The target is a bacterial thioesterase.

Target sequence: MELNKTIYETEMQVRPDDIDMFQHVHSAKYIDYVLAARYDQMERCYGNPMQEYIEKGLGWVVNSCTINFKRALKLGDKMLTRTQLESVHNTSVRVNFSIINKATQKTCSDGHFDYTLIDLKSGRAQLIPEWVLERYSLT

Starting binder sequence: MYGITLKPKKLKDGKYKLEAQINIDQDMDNVEEGARFLADFVAEQAVKLGPMPVTFKFSEGVDEDIIKKFKEFFEEFFLKYYKEFLKKNQ

Folding the sequences together gives this model.
């Protein structure tokens, strides 16, 4: 099975309520940008909305997160938030991300999230089912 | 360049802790501001994900005074976010 490792992209803009007292984007907002972008991309690009998992009693939880901060985003900046499925392994997936300043084309942040699929009732890790693998595969 | 790896870990009693690997480039001009930025990030996540306690590891070559300042920043930010958490959950 060949994984769909396409880099998908979502354009977003820094909002006034994202800014701290130093006119820089608050550090935790970088997670929010990536999660919002991935949510958009799951539905739009993979046809795999979060609601489909919930209806089957499944959910994704963050097992680990790695974030590098390279350049600050500022008020009014537009960003290109890119994600890529890197790997699928038993109960877990790794999703790479990068946040690019649209005007400068320079990387502001990059890293990855490791997610574990769980059964929502028990909280136990679940092997990634074939229908999920099909959503993540090149056809 | 500054970076963080966060890993929530389940303990024997079923509670959680947050393991945080903190990468700080000691050679950057504003290293103390970088430490503050990362401490803020970790403190907010530790409250949001739990609240839960945090254990830190630092990259090789970070000065002890920067580590001390990071931990002081972390304690300050954690208290701030924890107070906010308590207000929202009354």
């Amino acid at each position: 099975m060949e994984l769909n490792k396409t880099i998908y992209e979502t354009e977003m803009q820094v909002r006034p309520d994202d800014i701290d007292m130093f006119q820089h984007v608050h550090s935790a907002k970088y997670i929010d940008y990536v999660l919002a972008a991935r949510y958009d991309q799951m539905e739009r690009c993979y046809g795999n909305p979060m609601q489909e998992y919930i209806e089957k009693g499944l959910g994704w939880v963050v097992n680990s997160c790695t974030i590098n901060f390279k350049r600050a985003l500022k008020l009014g900046d537009k960003m290109l938030t890119r994600t890529q499925l890197e790997s699928v392994h038993n109960t877990s997936v790794r999703v790479n991300f990068s946040i690019i300043n649209k005007a400068t084309q320079k990387t502001c942040s990059d890293g990855h999230f490791d997610y574990t699929l769980i059964d929502l009732k028990s909280g136990r890790a679940q092997l990634i089912p074939e229908w999920v693998l099909e959503r993540y595969s090149l056809t | 360049m500054y970076g963080i790896t966060l890993k929530p870990k389940k303990l024997k009693d079923g509670k959680y802790k947050l393991e945080a690997q903190i990468n700080i480039d000691q050679d950057m001009d504003n290293v103390e501001e970088g430490a503050r930025f990362l401490a803020d990030f970790v403190a907010e996540q530790a409250v949001k994900l739990g609240p839960m306690p945090v254990t830190f590891k630092f990259s090789e070559g970070v000065d002890e005074d920067i580590i001390k300042k990071f931990k002081e920043f972390f304690e300050e930010f954690f208290l701030k976010y924890y107070k906010e958490f308590l207000k929202k959950n009354q």

All structures and effects described here are predictions, and none rests on a binding measurement.

The first candidate, T5L, is disfavored by the calculation. T5, on the binder's first strand, hydrogen-bonds to target T66, whereas leucine only rests against it. Binder L6 gains contact with target C65, but this apparently does not make up for losing the threonine hydroxyl. The starting design remains the baseline.

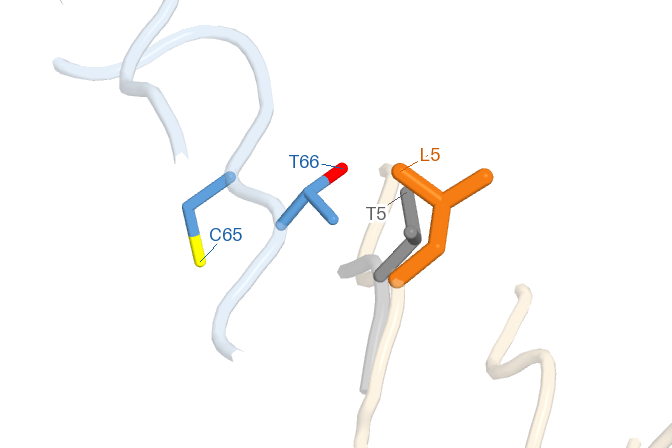
T5L near target C65 and T66, with the old side chain in gray, the new one in orange and target residues in blue. These views use one predicted model apiece and draw its polar contacts as dashes; the discussion ignores those that don't recur across predictions.

T5W+F37I+E44K+Y81F is predicted to be very harmful. W5 trades the bond to target T66 for contact with S64. On the binder's first helix, I37 loses target F69 and only grazes S27. K44 and F81, the latter on the second helix, both give up hydrogen bonds to target H26. Any of these losses could contribute.

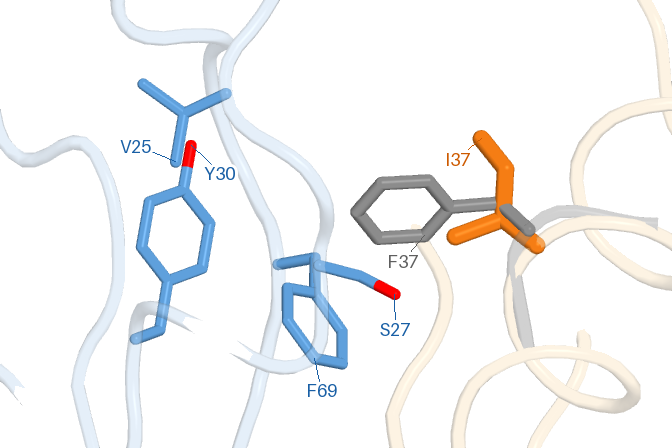
F37I with target V25, S27, Y30 and F69.

The calculation disfavors L6D. L6 pairs through its backbone with target C65, part of a β-sheet joining the two proteins. With aspartate, that pairing disappears, the binder shifts, and its T5 and K7 lose target T66 and S64. A charged residue with poor strand propensity probably destabilizes this stretch of the sheet.

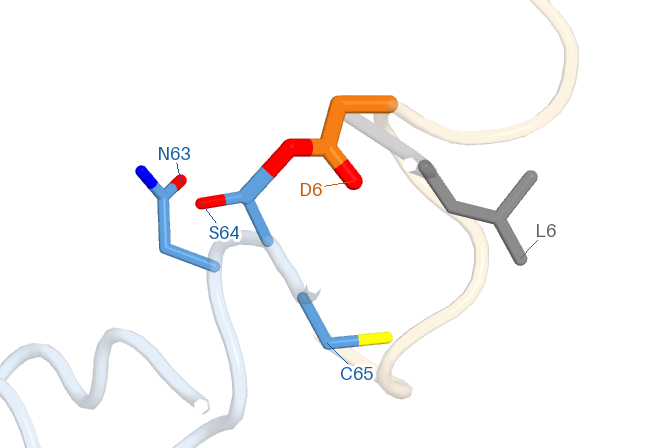
L6D beside target N63, S64 and C65.

L6F+K7T+D40S+F41W is strongly disfavored. F6 keeps the backbone pairing and reaches target I31, T7 still lies against S64, and S40 drops a marginal contact with H26 and S27. Binder F41, on the first helix, normally sits among target S27, A28, I31, I67 and F69. Tryptophan loses A28 but hydrogen-bonds to the S27 backbone. The contacts do not explain so large a penalty, although two enlarged side chains near I31 may cause crowding.

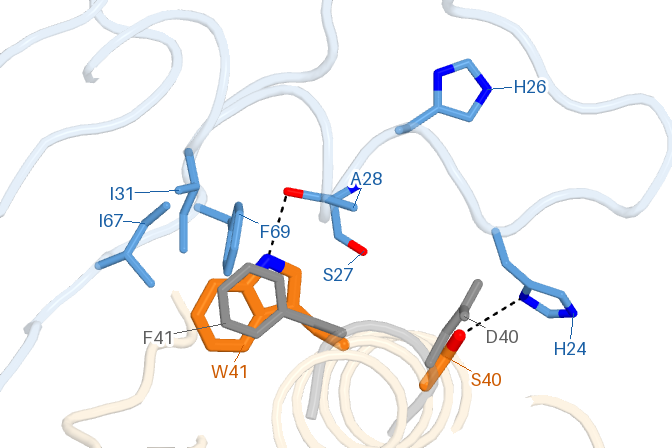
F41W and D40S with target H26, S27, A28, I31, I67 and F69.

F37Y is predicted to be harmless, with no clear benefit. Tyrosine preserves the ring's contacts with target S27 and F69, and its hydroxyl bonds to the V25 backbone. The new bond may only repay the cost of removing that hydroxyl from water. The baseline keeps F37.

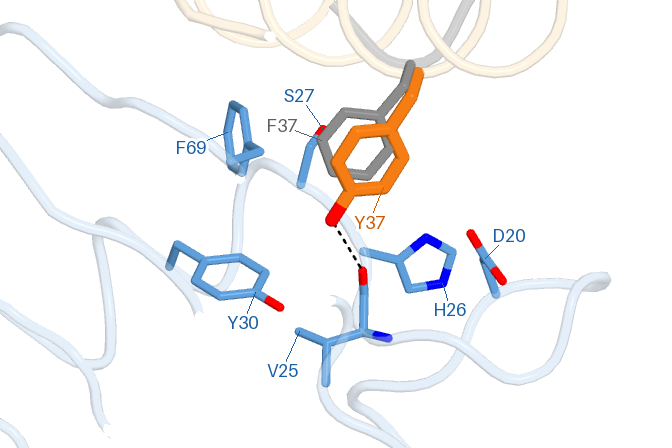
F37Y near target V25, S27 and F69.

For G3Y+K7R+F37E+F41Y, the predicted effect is severely harmful. The binder cannot be placed reliably, so its new contacts are unknown. The substitutions add bulk at G3, which lay close to target I67 and N68, and bring a charge and a hydroxyl to the two rings that covered target F69. Each is a plausible liability.

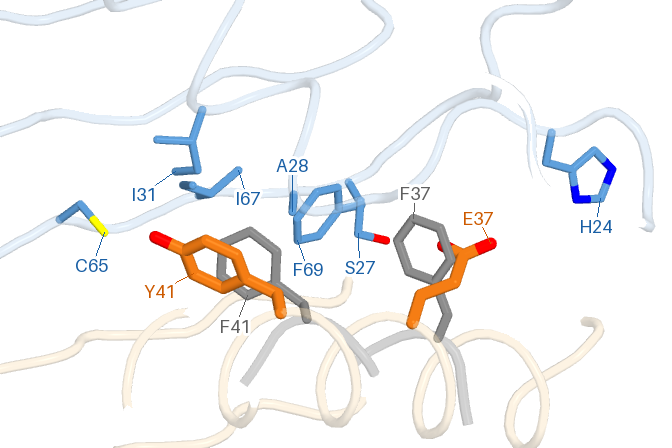
F41Y and F37E with target S27, A28, I31, I67 and F69.

K7F+F37S+F41H+Y81W is also heavily disfavored, and again no dependable complex emerges. In the baseline, binder K7 touches target S64 and Y81 bonds to H26. Replacing both F37 and F41 with smaller, more polar residues may weaken the hydrophobic center of the interface, but this effect is not isolated.

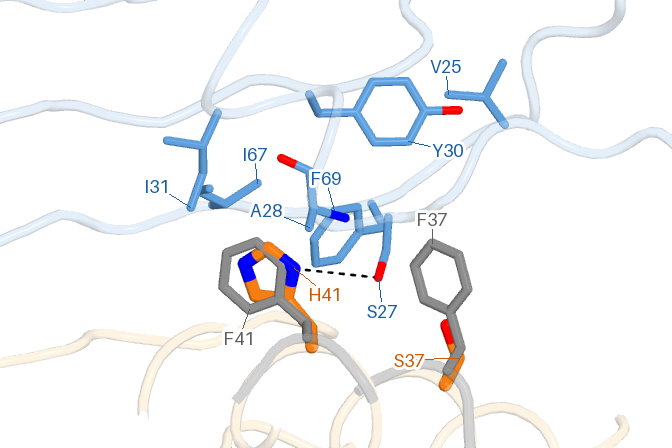
F41H and F37S with target S27, A28, I31, I67 and F69.

E44M is favored by the calculation. On the binder's first helix, methionine gives up the glutamate's hydrogen bond to target H26 while staying against A28. Binder F37 gains a backbone hydrogen bond with target S27, and binder K48 forms a salt bridge with D32. A nonpolar chain plausibly suits the alanine surface, and removing the negative charge may free K48, one turn away, to pair with the target. This candidate becomes the baseline.

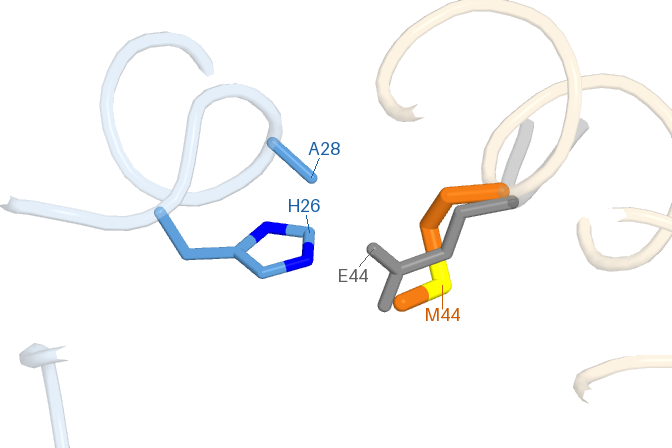
E44M beside target H26 and A28.

L38I is predicted to be harmful. L38, also on the first helix, lies against target F69, but isoleucine makes no lasting contact, and the bridge from binder K48 to target D32 is lost too. Branching close to the backbone probably shortens the side chain's reach and may disturb how the helix sits.

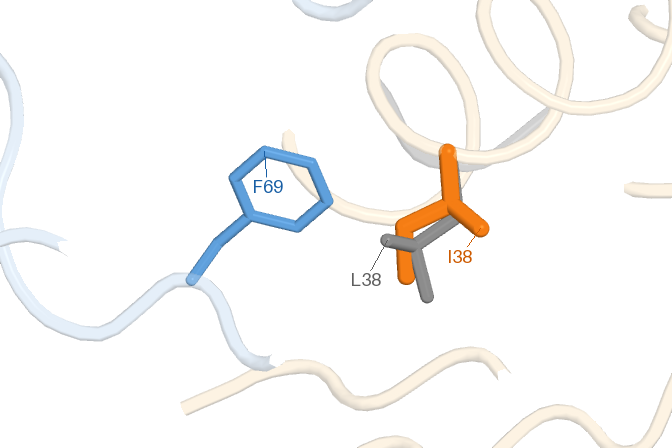
L38I near target F69.

The calculation favors I4V+K7R+F37R+F56L. V4 retains the backbone pairing with target I67, R7 stays against S64, and position 56, on the binder's third strand, remains away from the target. R37 exchanges the contacts with S27 and F69 for a hydrogen bond to H24 in a target loop, while binder Y2 now leans on F69. Arginine's long, polar side chain may suit this edge of the site, though no single substitution can be credited. All four enter the baseline.

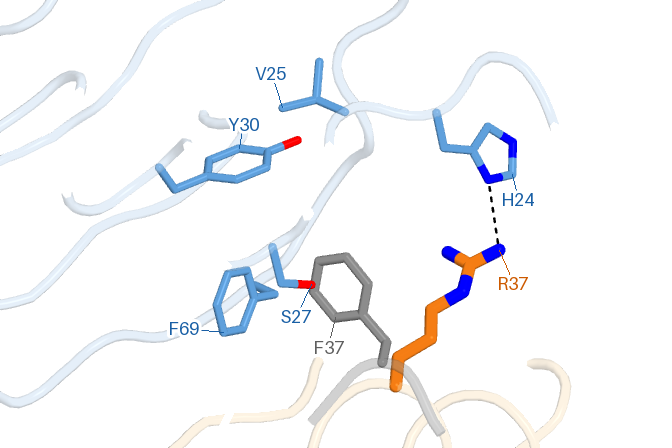
F37R with target H24, V25, S27, Y30 and F69.

M1K+Y2P+L6I+Q45V is predicted to be highly harmful. K1 loses the terminal methionine's contacts with target N68 and K70. Proline has no amide hydrogen to donate, and P2 loses both the backbone pairing and the side-chain contact with target F69. I6 still pairs with C65, and position 45 remains marginal, so the likeliest cause is release of the binder's N-terminus.

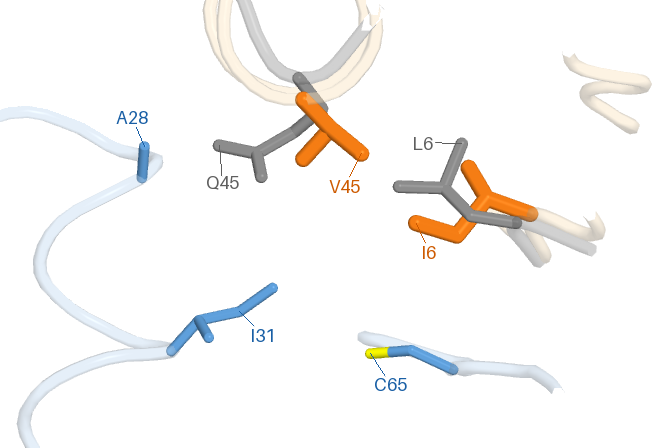
L6I and Q45V with target A28, I31 and C65.

Y2H+L6K+R7N+R37G is sharply disfavored. The binder adopts a different orientation, with positions 2, 6 and 7 detached from target F69, C65 and S64. G37 loses the bond to H24 and merely brushes K29 and I31. The shared sheet seems not to survive these combined changes.

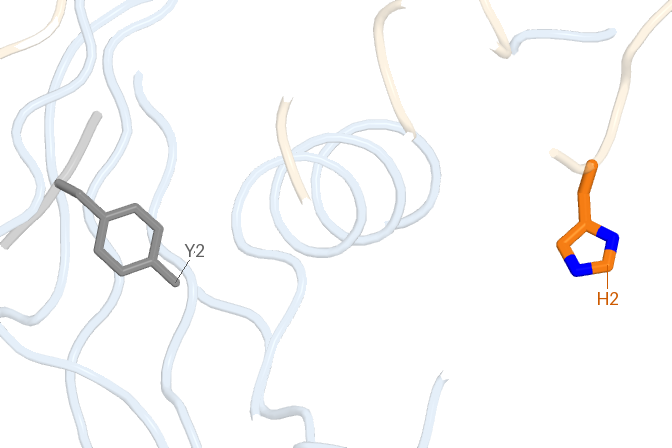
Y2H, with the old binder laid onto the new pose and no target residue close enough to be drawn.

The calculation strongly disfavors Y2R+L6F+R7V+F41M. R2 and F6 keep their backbone bonds, F6 reaches target I31, and M41 touches the same residues as F41. V7 largely withdraws from target S64, and binder M1 loses K70. These modest changes do not account for the size of the effect, although flexible methionine may fill the site less well than a ring.

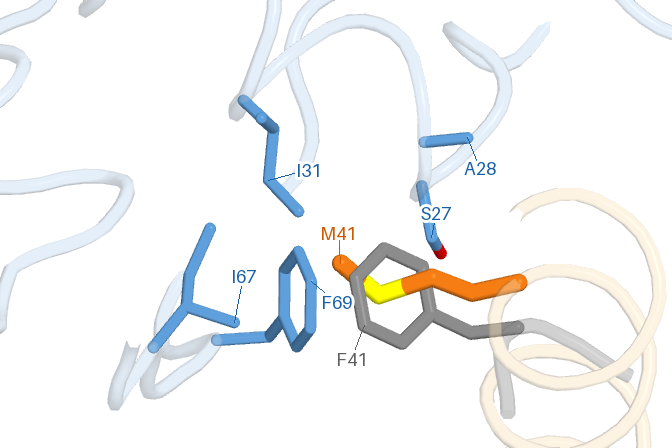
F41M among target S27, A28, I31, I67 and F69.

Q26G+G34A+R37F+Q45I is predicted to be harmful. Binder positions 26 and 34 have no stable target contact before or after, and position 45 stays peripheral. F37 returns to target S27 and F69 at the expense of the H24 bond. This is consistent with a preference for arginine, but the other substitutions could act through the binder's fold.

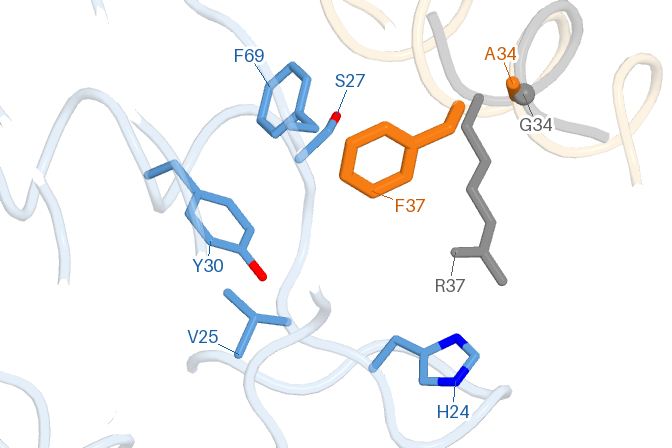
R37F and G34A with target H24, S27 and F69.

M1V+Y2I+R7Q+Q45K is heavily disfavored by the calculation. V1 loses target N68, I2 keeps only its backbone pairing with F69, Q7 stays on S64, and K45 points to no steady partner. The binder shifts, bringing its R36 to target D20, F22 and H24, while its L38 leaves F69 and its F41 leaves S27 and I67. The new loop contacts appear to be a poor exchange for central packing.

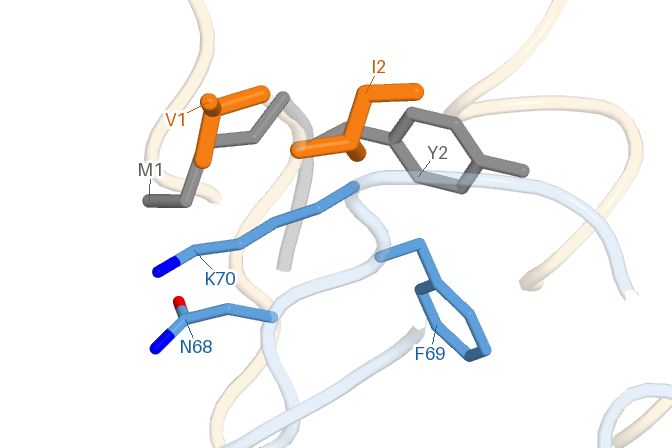
Y2I and M1V beside target N68, F69 and K70.

Y2E+T5L+R37L+F41E is predicted to be very harmful, and no reliable placement is found. The substitutions remove the side chains that bonded to target T66 and H24, and replace two rings near F69 with carboxylates. Burying a charge at binder position 41 would probably be especially costly.

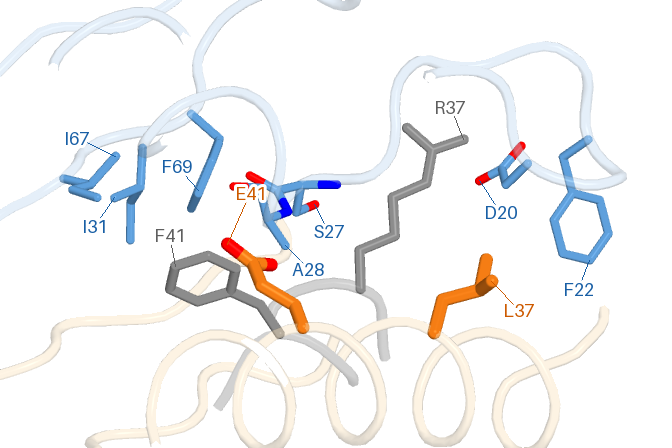
F41E and R37L with target S27, A28, I31, I67 and F69.

L6Q is strongly disfavored. This substitution alone leaves the binder without a credible docked position, even though the leucine's main link to target C65 is through the backbone. Together with L6D, it suggests that a hydrophobic side chain is needed to hold the strand in place.

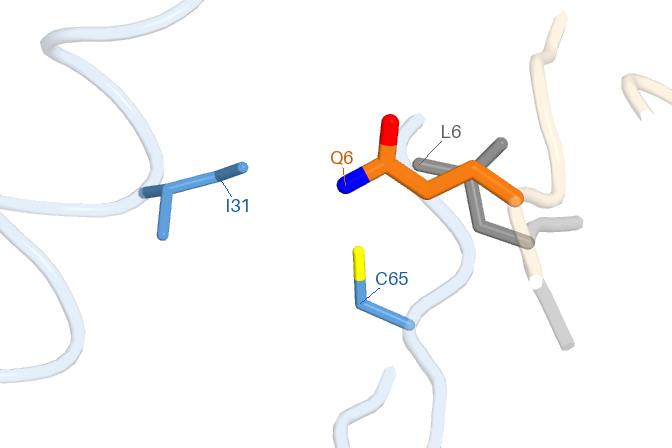
L6Q near target I31 and C65.

The predicted effect of G3S+V4I+R7K+R37F is severely harmful. S3 gains contact with target N68, I4 keeps the pairing with I67, K7 stays on S64, and F37 again trades H24 for S27 and F69. The contacts offer little explanation. Three substitutions restore residues of an earlier baseline, which may undo its improvement, and serine may fit poorly where glycine stood.

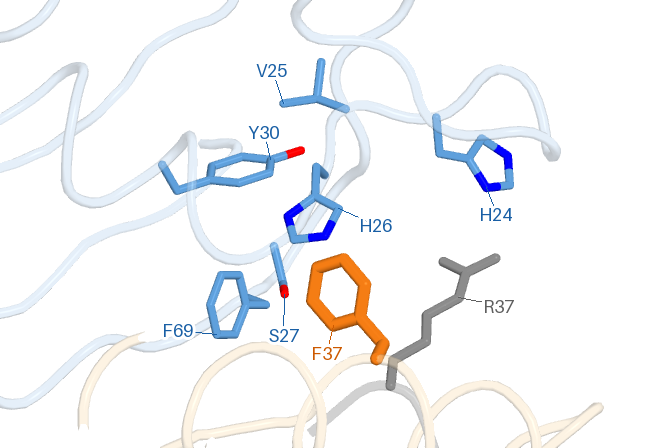
R37F with target H24, S27 and F69.

T5V+I22L+M28K+M44E is disfavored. V5 touches target T66 without a hydrogen bond, and binder positions 22 and 28 remain outside the interface. E44 scarcely reaches target A28, and the bridge from binder K48 to target D32 disappears, although binder R37 gains one with D20. The outcome agrees with the single substitutions at positions 5 and 44.

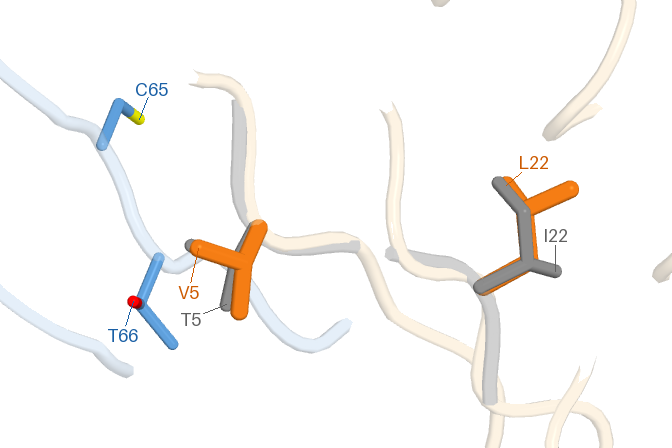
T5V and I22L with target C65 and T66.

The best design carries I4V+K7R+F37R+E44M+F56L. It is strongly favored over the starting binder, and its interface is predicted with confidence.

Final binder sequence: MYGVTLRPKKLKDGKYKLEAQINIDQDMDNVEEGARRLADFVAMQAVKLGPMPVTLKFSEGVDEDIIKKFKEFFEEFFLKYYKEFLKKNQ

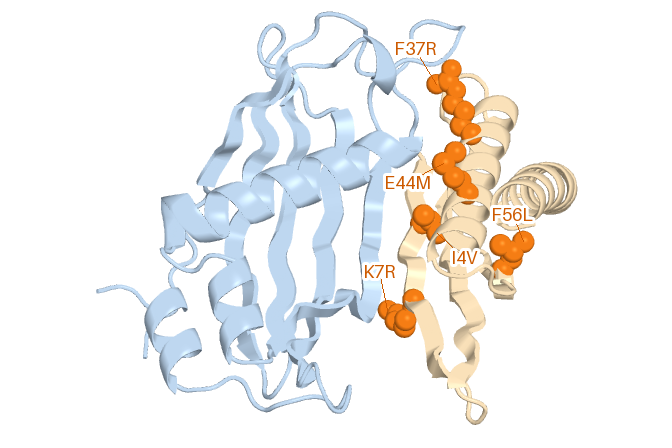
The whole final complex, with the target in pale blue, the binder in pale orange and side chains that differ from the start as orange spheres.

Against this target, the predictions favor a strand that pairs through binder positions 2, 4 and 6 with target F69, I67 and C65. The best-supported side-chain preferences on this strand are threonine at 5, to hydrogen-bond with target T66, and hydrophobic leucine at 6. The favored design also has M1 on target N68 and K70, Y2 on F69, a small G3 and R7 on S64, although these choices are tested only in combination.

Alongside the strand, the predictions favor a helix that places F41 among target S27, A28, I31, I67 and F69, with L38 on F69. Nonpolar M44 covers target A28, and K48 supplies a positive charge for D32. Position 37 accepts either phenylalanine or tyrosine, while the best design uses arginine to reach target H24.

The changes to avoid are polar or charged residues at 6, loss of the hydroxyl at 5, isoleucine at 38 and glutamate at 44. Every candidate that replaces Y2 or F41 is also strongly disfavored, though always with other substitutions present. Extra contacts at the rim do not appear to compensate for a disturbed strand or weaker central packing.